# Shaping a minibinder for streptomycin 6-kinase

The starting design is a helical, 77-residue minibinder that rests its first, third and fourth helices against streptomycin 6-kinase.

Target sequence: MSSSDHIHVPDGLAESYSRSGGEEGRAWIAGLPALVARCVDRWELKRDGGVRSGEASLVVPVLRADGTRAALKLQMPREETTAALIGLRAWGGDGMVRLLDHDEESSTMLLERLDGSRTLASVEDDDEAMGVLAGLLNRLHSVPAPPGLRGLGEIAGAMVEEVPSAVDSLADPEDRSRLRGWASAVAELVGEPGDRVLHWDLHYENVLAAEREPWLAIDPEPLVGDPGFDLWPALDTGWERIEATGDARRVVRRRFDLLTESLELDRGRAAGWTLARLLQNTLWDIEDGLTAIAPSQIAVAEALAKP

Starting design: MDDKRFFRLMFEYYRQKDEYKRTGDEDEFRRYLRSHNGQILIALFANYLSDNRDREDDDEYLSVRAALEFMLRIVDS

In silico complex, binder last:
Amino acid sequence: MSSSDHIHVPDGLAESYSRSGGEEGRAWIAGLPALVARCVDRWELKRDGGVRSGEASLVVPVLRADGTRAALKLQMPREETTAALIGLRAWGGDGMVRLLDHDEESSTMLLERLDGSRTLASVEDDDEAMGVLAGLLNRLHSVPAPPGLRGLGEIAGAMVEEVPSAVDSLADPEDRSRLRGWASAVAELVGEPGDRVLHWDLHYENVLAAEREPWLAIDPEPLVGDPGFDLWPALDTGWERIEATGDARRVVRRRFDLLTESLELDRGRAAGWTLARLLQNTLWDIEDGLTAIAPSQIAVAEALAKP
Amino acid sequence: MDDKRFFRLMFEYYRQKDEYKRTGDEDEFRRYLRSHNGQILIALFANYLSDNRDREDDDEYLSVRAALEFMLRIVDS
Repeated sequence: MSSSDHIHVPDGLAESYSRSGGEEGRAWIAGLPALVARCVDRWELKRDGGVRSGEASLVVPVLRADGTRAALKLQMPREETTAALIGLRAWGGDGMVRLLDHDEESSTMLLERLDGSRTLASVEDDDEAMGVLAGLLNRLHSVPAPPGLRGLGEIAGAMVEEVPSAVDSLADPEDRSRLRGWASAVAELVGEPGDRVLHWDLHYENVLAAEREPWLAIDPEPLVGDPGFDLWPALDTGWERIEATGDARRVVRRRFDLLTESLELDRGRAAGWTLARLLQNTLWDIEDGLTAIAPSQIAVAEALAKP
Repeated sequence: MDDKRFFRLMFEYYRQKDEYKRTGDEDEFRRYLRSHNGQILIALFANYLSDNRDREDDDEYLSVRAALEFMLRIVDS
């Protein structure tokens, strides 16, 4: 095989797997060129452009035998990889990138190819971009929940149980009070966790231009729950630009109003489930060694308070 | 730590670092390093070094130390 045909793994991806995955991650990276070659052979693909890195994945643009554009997405198999496959099949391309096939052993996916150079982040009118995103969420939340996905009730319940010990890591008593308050709000919601398939990570950069429709979602990490848990990525996307307005509270509230109206959500419940997402983020921050609630999380929580 | 958060942080860091190398805009890179995600990554690298001092000769350890020193030089200037 000539060296010009060999896949070059982007440095950031290789470093991520080396530092997080240890020996297993290094082995997976080392085997990645051979895995790509196997998938190309299996599906009779031709490479069509340079490889790209997703957050934990290698993305290889390809052409199918019939000339159709596709993309290989390769990621070390994990629980979240399985959830993504389940969600992609359930959505069947409705508002979402289409899954064309997958490799059972490696969990490598063959996906419809979208235009990765154009995302909703490029849309200047925030109401227009948020309206598109809300429409996609509405479509995604409309499909029946398949078996095999984790439930929000279990996730949220576990988070509430963690808070009594987690608050000791926060240096500021006001932050401790905030976290306890968020946990209390979430505890009131856990008994009615919802039954919709959630994307979990739908922000402007996960909505790409496409040929089949103007915009389609990508990169889900699905679970089953209340749509209110699915709003935070949209409220937070483009935070630097939100801050630059000088009035982040107003922008966040405008997005929240648009989302809750479009999705026909009870605002109180949607606000509470958004606090559950802030709780999730903060518990991860604490696990990562941080001793304060991030200012942007506080800002979102305050924007949703006192409608 | 959720592995997906770590991969997301590393992905963003390398994208920002590549942009800094392309443009030379140190102020923009400093702004990223001072952001929520930049600070999480700095904390993770610092914790890794603290937790693995018994392996200071390891290639991975040395790589993390070099990356942290680079980030701190920028954020402190």

Every structure and binding outcome here is computed, not measured.

Binder helix 1 lays aromatic rings against the target helix around S16 and the loop around E55, and pairs basic side chains with target acids. Helix 3 sits by target D285, D288 and L290, while helix 4 meets target R19 and R26. Each new design is made from, and compared with, the best so far, called the template. Substitutions always refer to the binder.

## The aromatic face of helix 1

Binder F11 lies against target S53, G54 and E55, and binder I40 against target D288 and L290. What does F11->A/I40->P do?

Prediction: Binding is reduced, and the binder cannot be placed reliably. Alanine removes a ring and proline may distort helix 3, so either could be responsible.

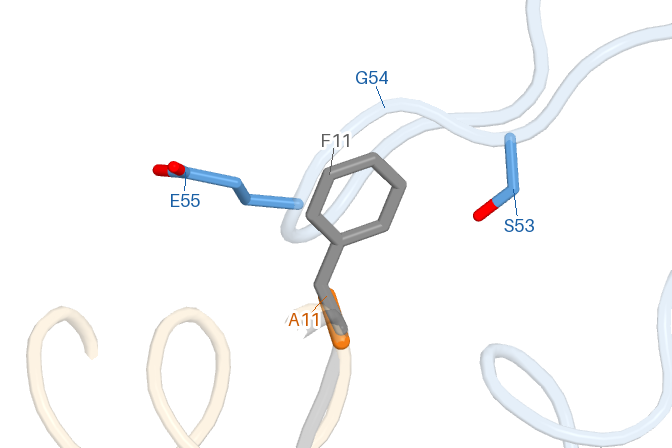
F11->A overlaid on the template's pose near target S53, G54 and E55, with the old side chain gray, the new one orange and target residues blue. Dashes in these pictures mark polar contacts in a single prediction; the text counts only contacts that most of the models share.

Binder K4 forms a salt bridge with target E221, while binder F7 nestles among target S16, Y17, S20, E55 and A56. How does K4->S/F7->S fare?

Prediction: Affinity decreases, with no dependable binding geometry. Serine probably replaces neither the charge nor the broad packing surface, though the effects are not separated.

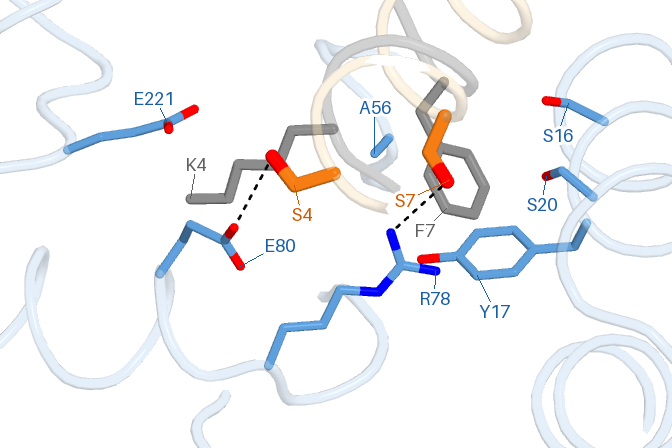
K4->S/F7->S with target S16, Y17, S20, A56 and E221.

What if that same site around target Y17 receives a tyrosine, through F7->Y alone?

Prediction: Binding is reduced, and the binder's placement is uncertain. Tyrosine adds only a hydroxyl, which suggests that the site lacks room or a hydrogen-bond partner for it.

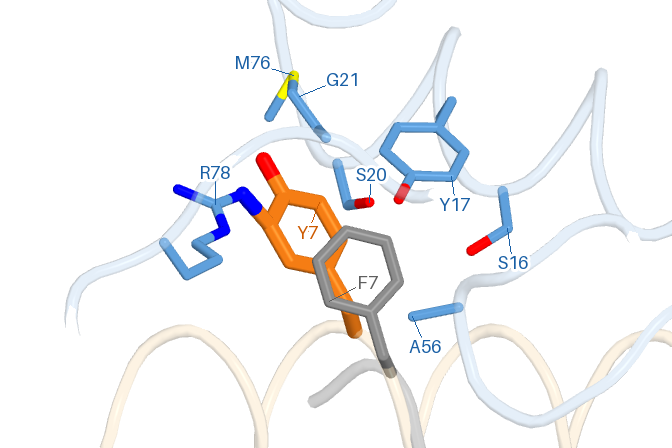
F7->Y among target S16, Y17, S20, A56 and M76.

## Helix 4 and the target's arginines

Binder E60 makes a salt bridge with target R26, and binder V64 only grazes target R19. What follows from E60->L/V64->T?

Prediction: Affinity increases greatly, and this design becomes the template. L60 settles against target S18 and R19, while T64 and binder Y14 both hydrogen-bond to R19. Surrounding this arginine with packing and polar partners may be worth more than the old salt bridge, but the substitutions share the credit.

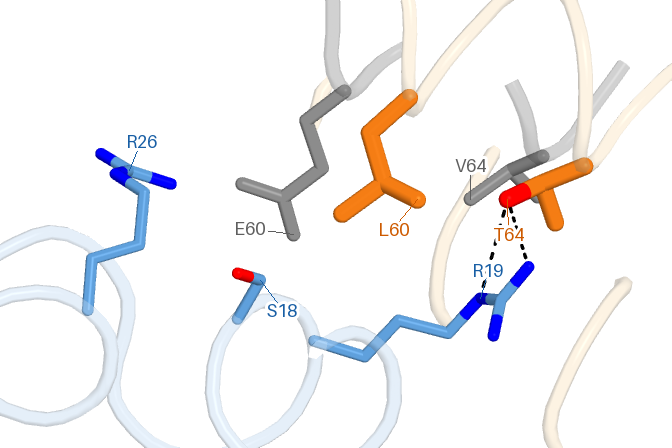
E60->L/V64->T with target S18, R19 and R26.

## Across helices 1, 3 and 4

Binder D3 now pairs with target R78 but lies near the like-charged E80; binder I40 still touches target D288 and L290. What is the effect of D3->E/I40->V?

Prediction: Binding is improved, and both substitutions are carried forward. E3 keeps the salt bridge without the close approach to target E80, and V40 retains only the L290 contact. The longer acid may ease repulsion, although valine could also contribute.

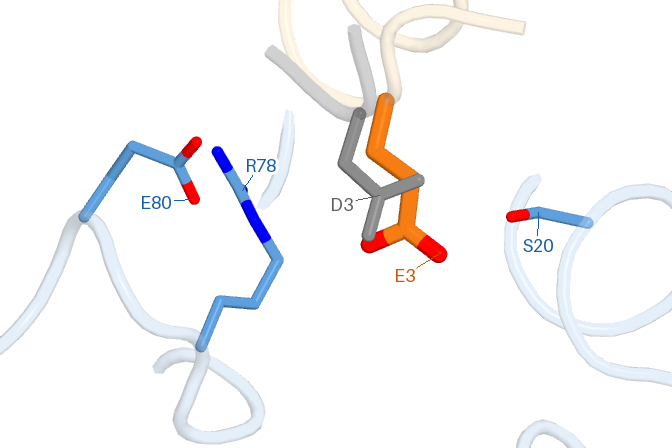
D3->E with target S20, R78 and E80.

Binder F7 occupies its site by target Y17, and binder L60 rests on target S18 and R19. How does F7->L/L60->Y compare?

Prediction: There is a loss of affinity. L7 keeps target S16, Y17 and A56 but loses S20 and E55. Y60 gives up target R19 and hydrogen-bonds to R26. Poorer packing at either position could explain the result.

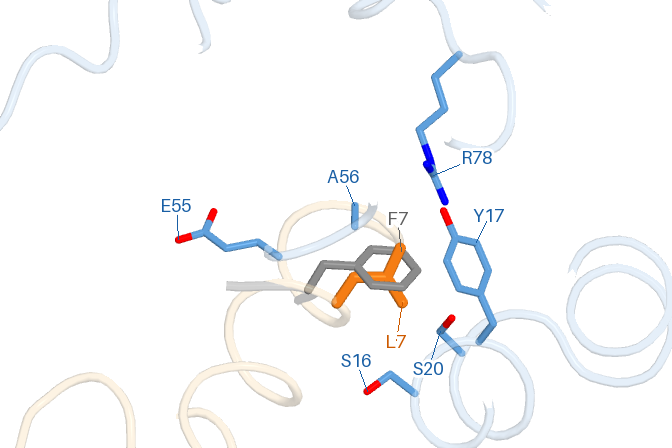
F7->L with target S16, Y17, S20, E55 and A56.

Binder H36 hydrogen-bonds to target D285 and also touches target A294 and Q297. What happens with H36->K?

Prediction: Affinity decreases sharply. K36 merely brushes target A294 and forms no salt bridge with D285. Histidine's compact ring and hydrogen-bond geometry seem to matter more here than a positive charge.

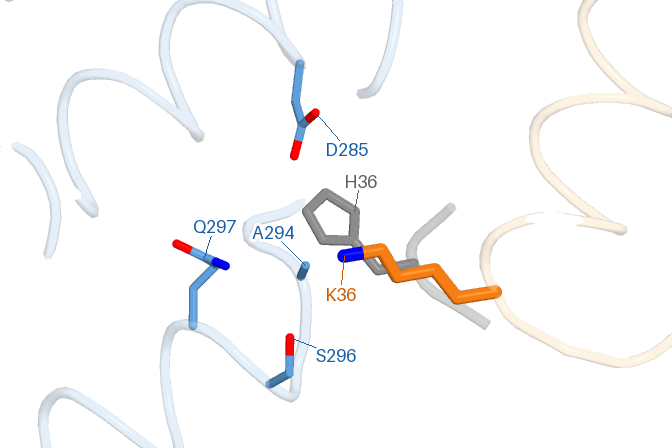
H36->K with target D285, A294 and Q297.

Binder E3 pairs with target R78, while binder R5 lies against target W284 and bridges to D285 and D288. Where does E3->L/R5->Q lead?

Prediction: Binding is greatly reduced, and no trustworthy complex emerges. Both substitutions remove charges used in salt bridges, a likely cause that cannot be assigned to just one.

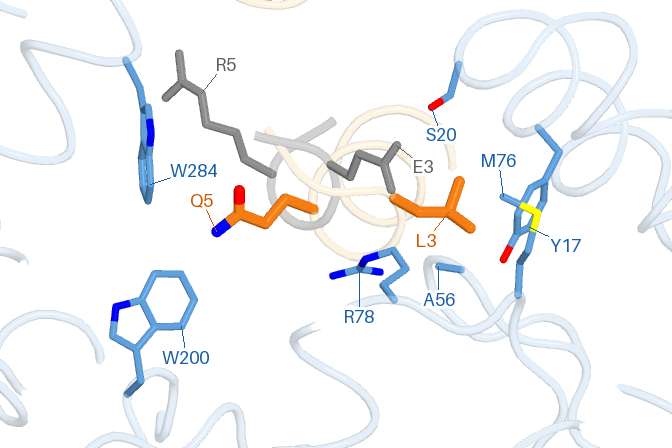
E3->L/R5->Q overlaid on the template's pose near target S20, R78 and W284.

Binder A43 scarcely reaches target D288 and L290, whereas binder L60 contacts target S18 and R19. What does A43->N/L60->Y bring?

Prediction: A large loss of affinity follows. N43 meets target L290, and Y60 hydrogen-bonds to target S18 and leans on R26. Target R19 loses both its packing with position 60 and its hydrogen bond to binder Y14. That may outweigh the new contacts, though asparagine could carry its own cost.

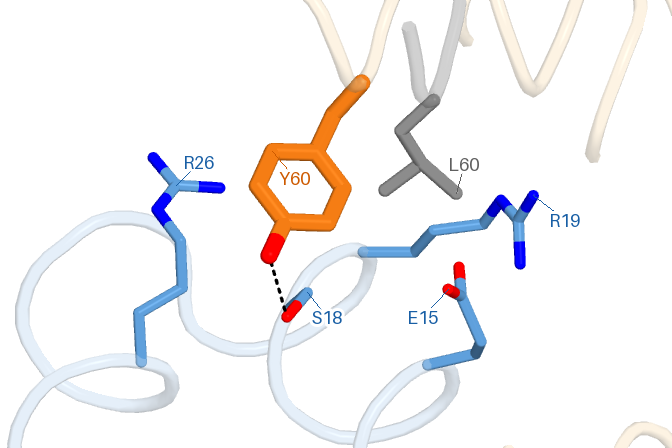
L60->Y with target E15, S18, R19 and R26.

How does L60->H alone affect the design, replacing the leucine beside target S18 and R19?

Prediction: Binding is reduced. H60 hardly contacts either residue, and binder Y14 loses its hydrogen bonds to target E15 and R19. Leucine's nonpolar shape appears to fit here better than the polar alternatives tried.

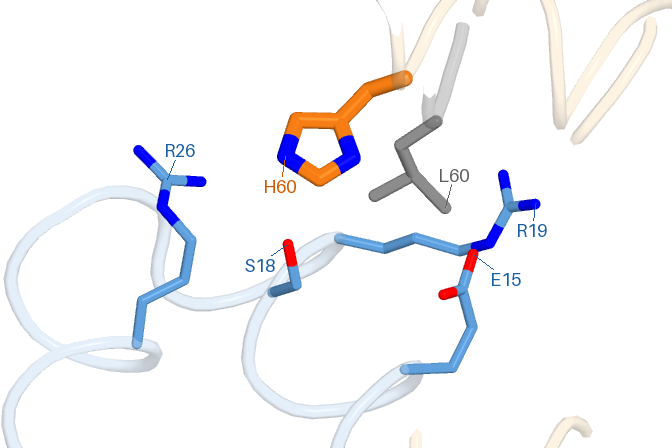
L60->H with target E15, S18, R19 and R26.

## Helix 1 and the target's acidic patches

In the template, binder K4 touches target W200 and forms salt bridges with target D201 and E221. What does K4->R change?

Prediction: Binding is essentially unchanged, so the template keeps lysine. R4 retains target W200 and E221, loses the D201 bridge and touches E80. Either long, basic side chain seems acceptable.

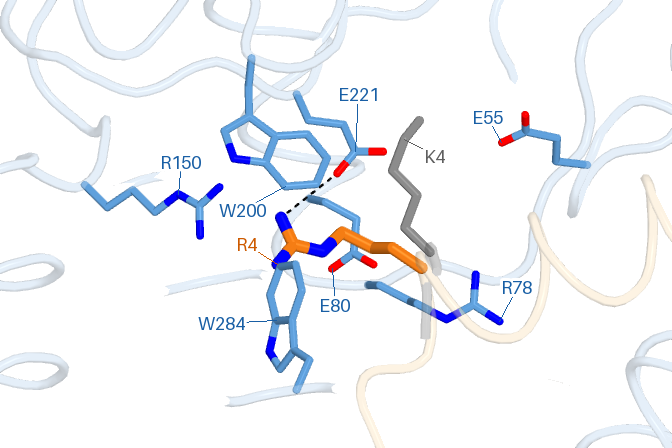
K4->R with target E80, W200 and E221.

Binder R5 pairs with target D285 and D288, and binder A43 sits at the fringe of target D288 and L290. How does R5->E/A43->D turn out?

Prediction: Affinity decreases steeply, leaving the binder without a reliable position. Both new carboxylates would face an acidic patch, so repulsion is a plausible cause, along with the missing salt bridges.

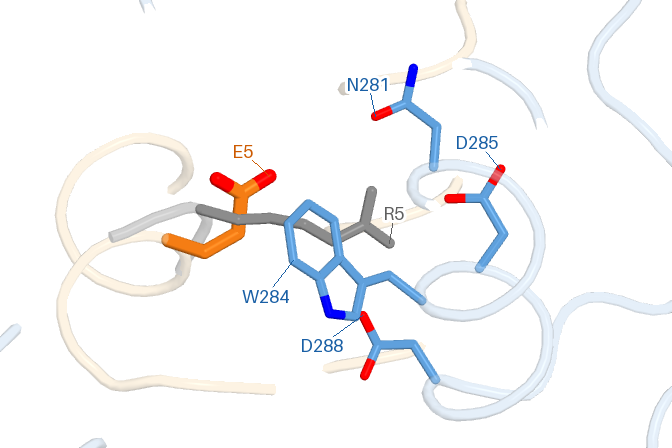
R5->E overlaid on the template's pose near target W284, D285 and D288.

Binder D2 rests against target W284. What comes of reversing its charge with D2->K?

Prediction: Affinity increases, making this the new template. K2 keeps the W284 contact and adds salt bridges to target E287 and D288, the likely source of the gain. Nearby, binder M1 picks up target E80, W200 and L223, while binder K4 loses its bridge to target E221.

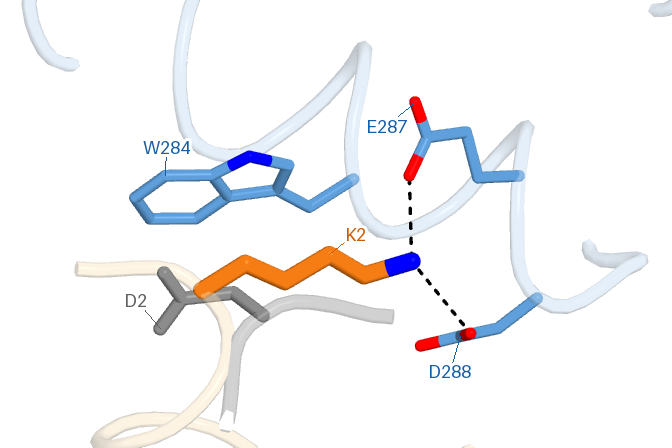
D2->K with target W284, E287 and D288.

Binder R8 lies along target E55 and makes salt bridges with it and target D201. What is the result of R8->M?

Prediction: Affinity stays about level, and arginine is retained. M8 preserves the packing against target E55 without the salt bridges, suggesting that a long side chain can serve here without a charge.

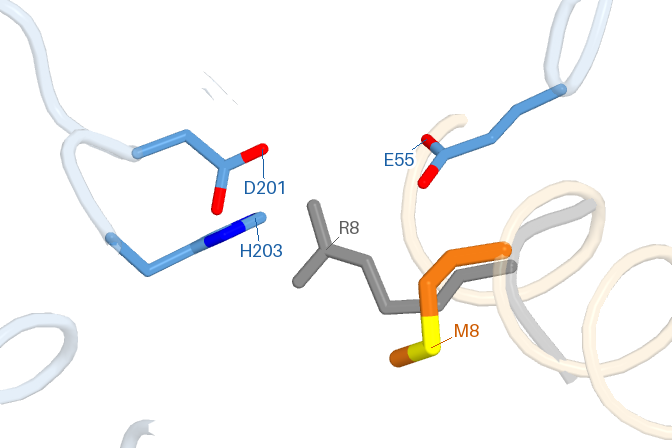
R8->M with target E55, D201 and H203.

## The surfaces around target W284 and R19

Binder R5 engages target W284, D285 and D288, and its neighbor F6 covers target R19 and S20. How does the design respond to R5->V/F6->L?

Prediction: Binding is strongly reduced, and the arrangement of the complex is unresolved. Every design that replaces R5 suffers a large predicted loss, which points to that arginine, although each also carries another substitution.

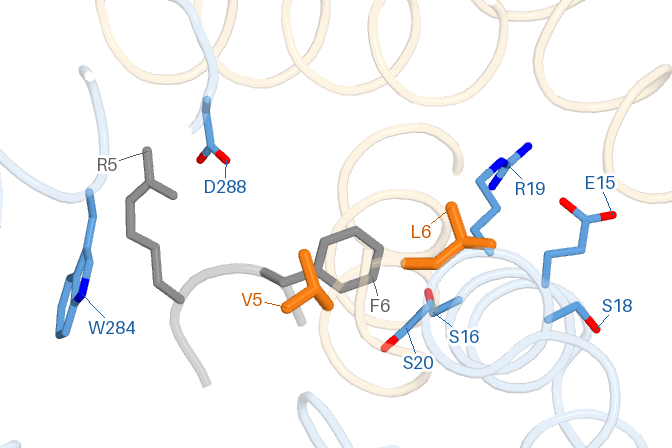
R5->V/F6->L overlaid on the template's pose near target R19, S20, W284 and D288.

Binder K2 bridges to target E287 and D288, and binder T64 hydrogen-bonds to target R19. What about K2->R/T64->D?

Prediction: There is no clear gain or loss in binding, and the template stands. R2 reproduces lysine's contacts, and D64 forms a salt bridge with target R19, while binder L60 slips off target S18. The replacements probably do much the same jobs, though opposing effects could cancel.

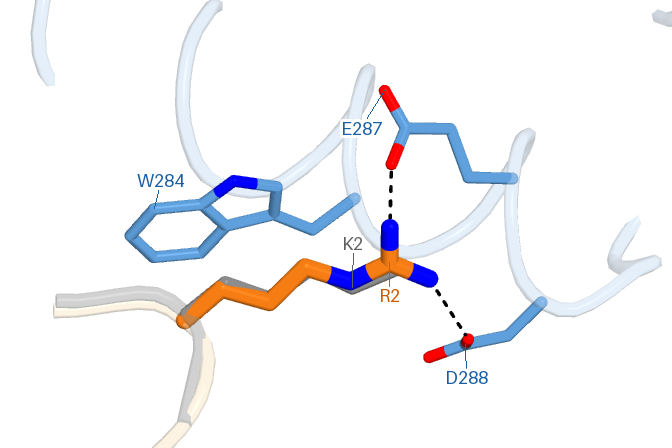
K2->R with target W284, E287 and D288.

## The whole interface

The best design carries D2->K/D3->E/I40->V/E60->L/V64->T, and its predicted binding is greatly improved over the start.

Final design: MKEKRFFRLMFEYYRQKDEYKRTGDEDEFRRYLRSHNGQVLIALFANYLSDNRDREDDDLYLSTRAALEFMLRIVDS

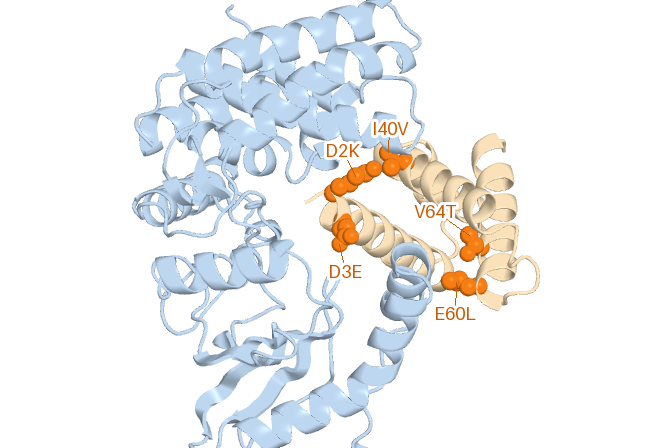
The final complex, with the target pale blue, the binder pale orange and side chains that differ from the start as orange spheres.

The predictions favor basic side chains at binder positions 2, 4 and 5, facing the target's acids, with arginine at 5 apparently especially important. Position 8 accepts methionine as well as arginine. Glutamate at 3, beside target R78, and valine at 40, on target L290, are favored as a pair.

Shape appears to matter elsewhere. The predictions favor phenylalanine at binder position 7, histidine at 36 and leucine at 60, with threonine or possibly aspartate at 64 as a partner for target R19. Binder F6 and F11 seem worth keeping, although neither is tested alone.

For predicted affinity, avoid smaller or hydroxyl-bearing residues at 7, lysine at 36, polar rings at 60, acids facing target D285 and D288, and probably proline within helix 3.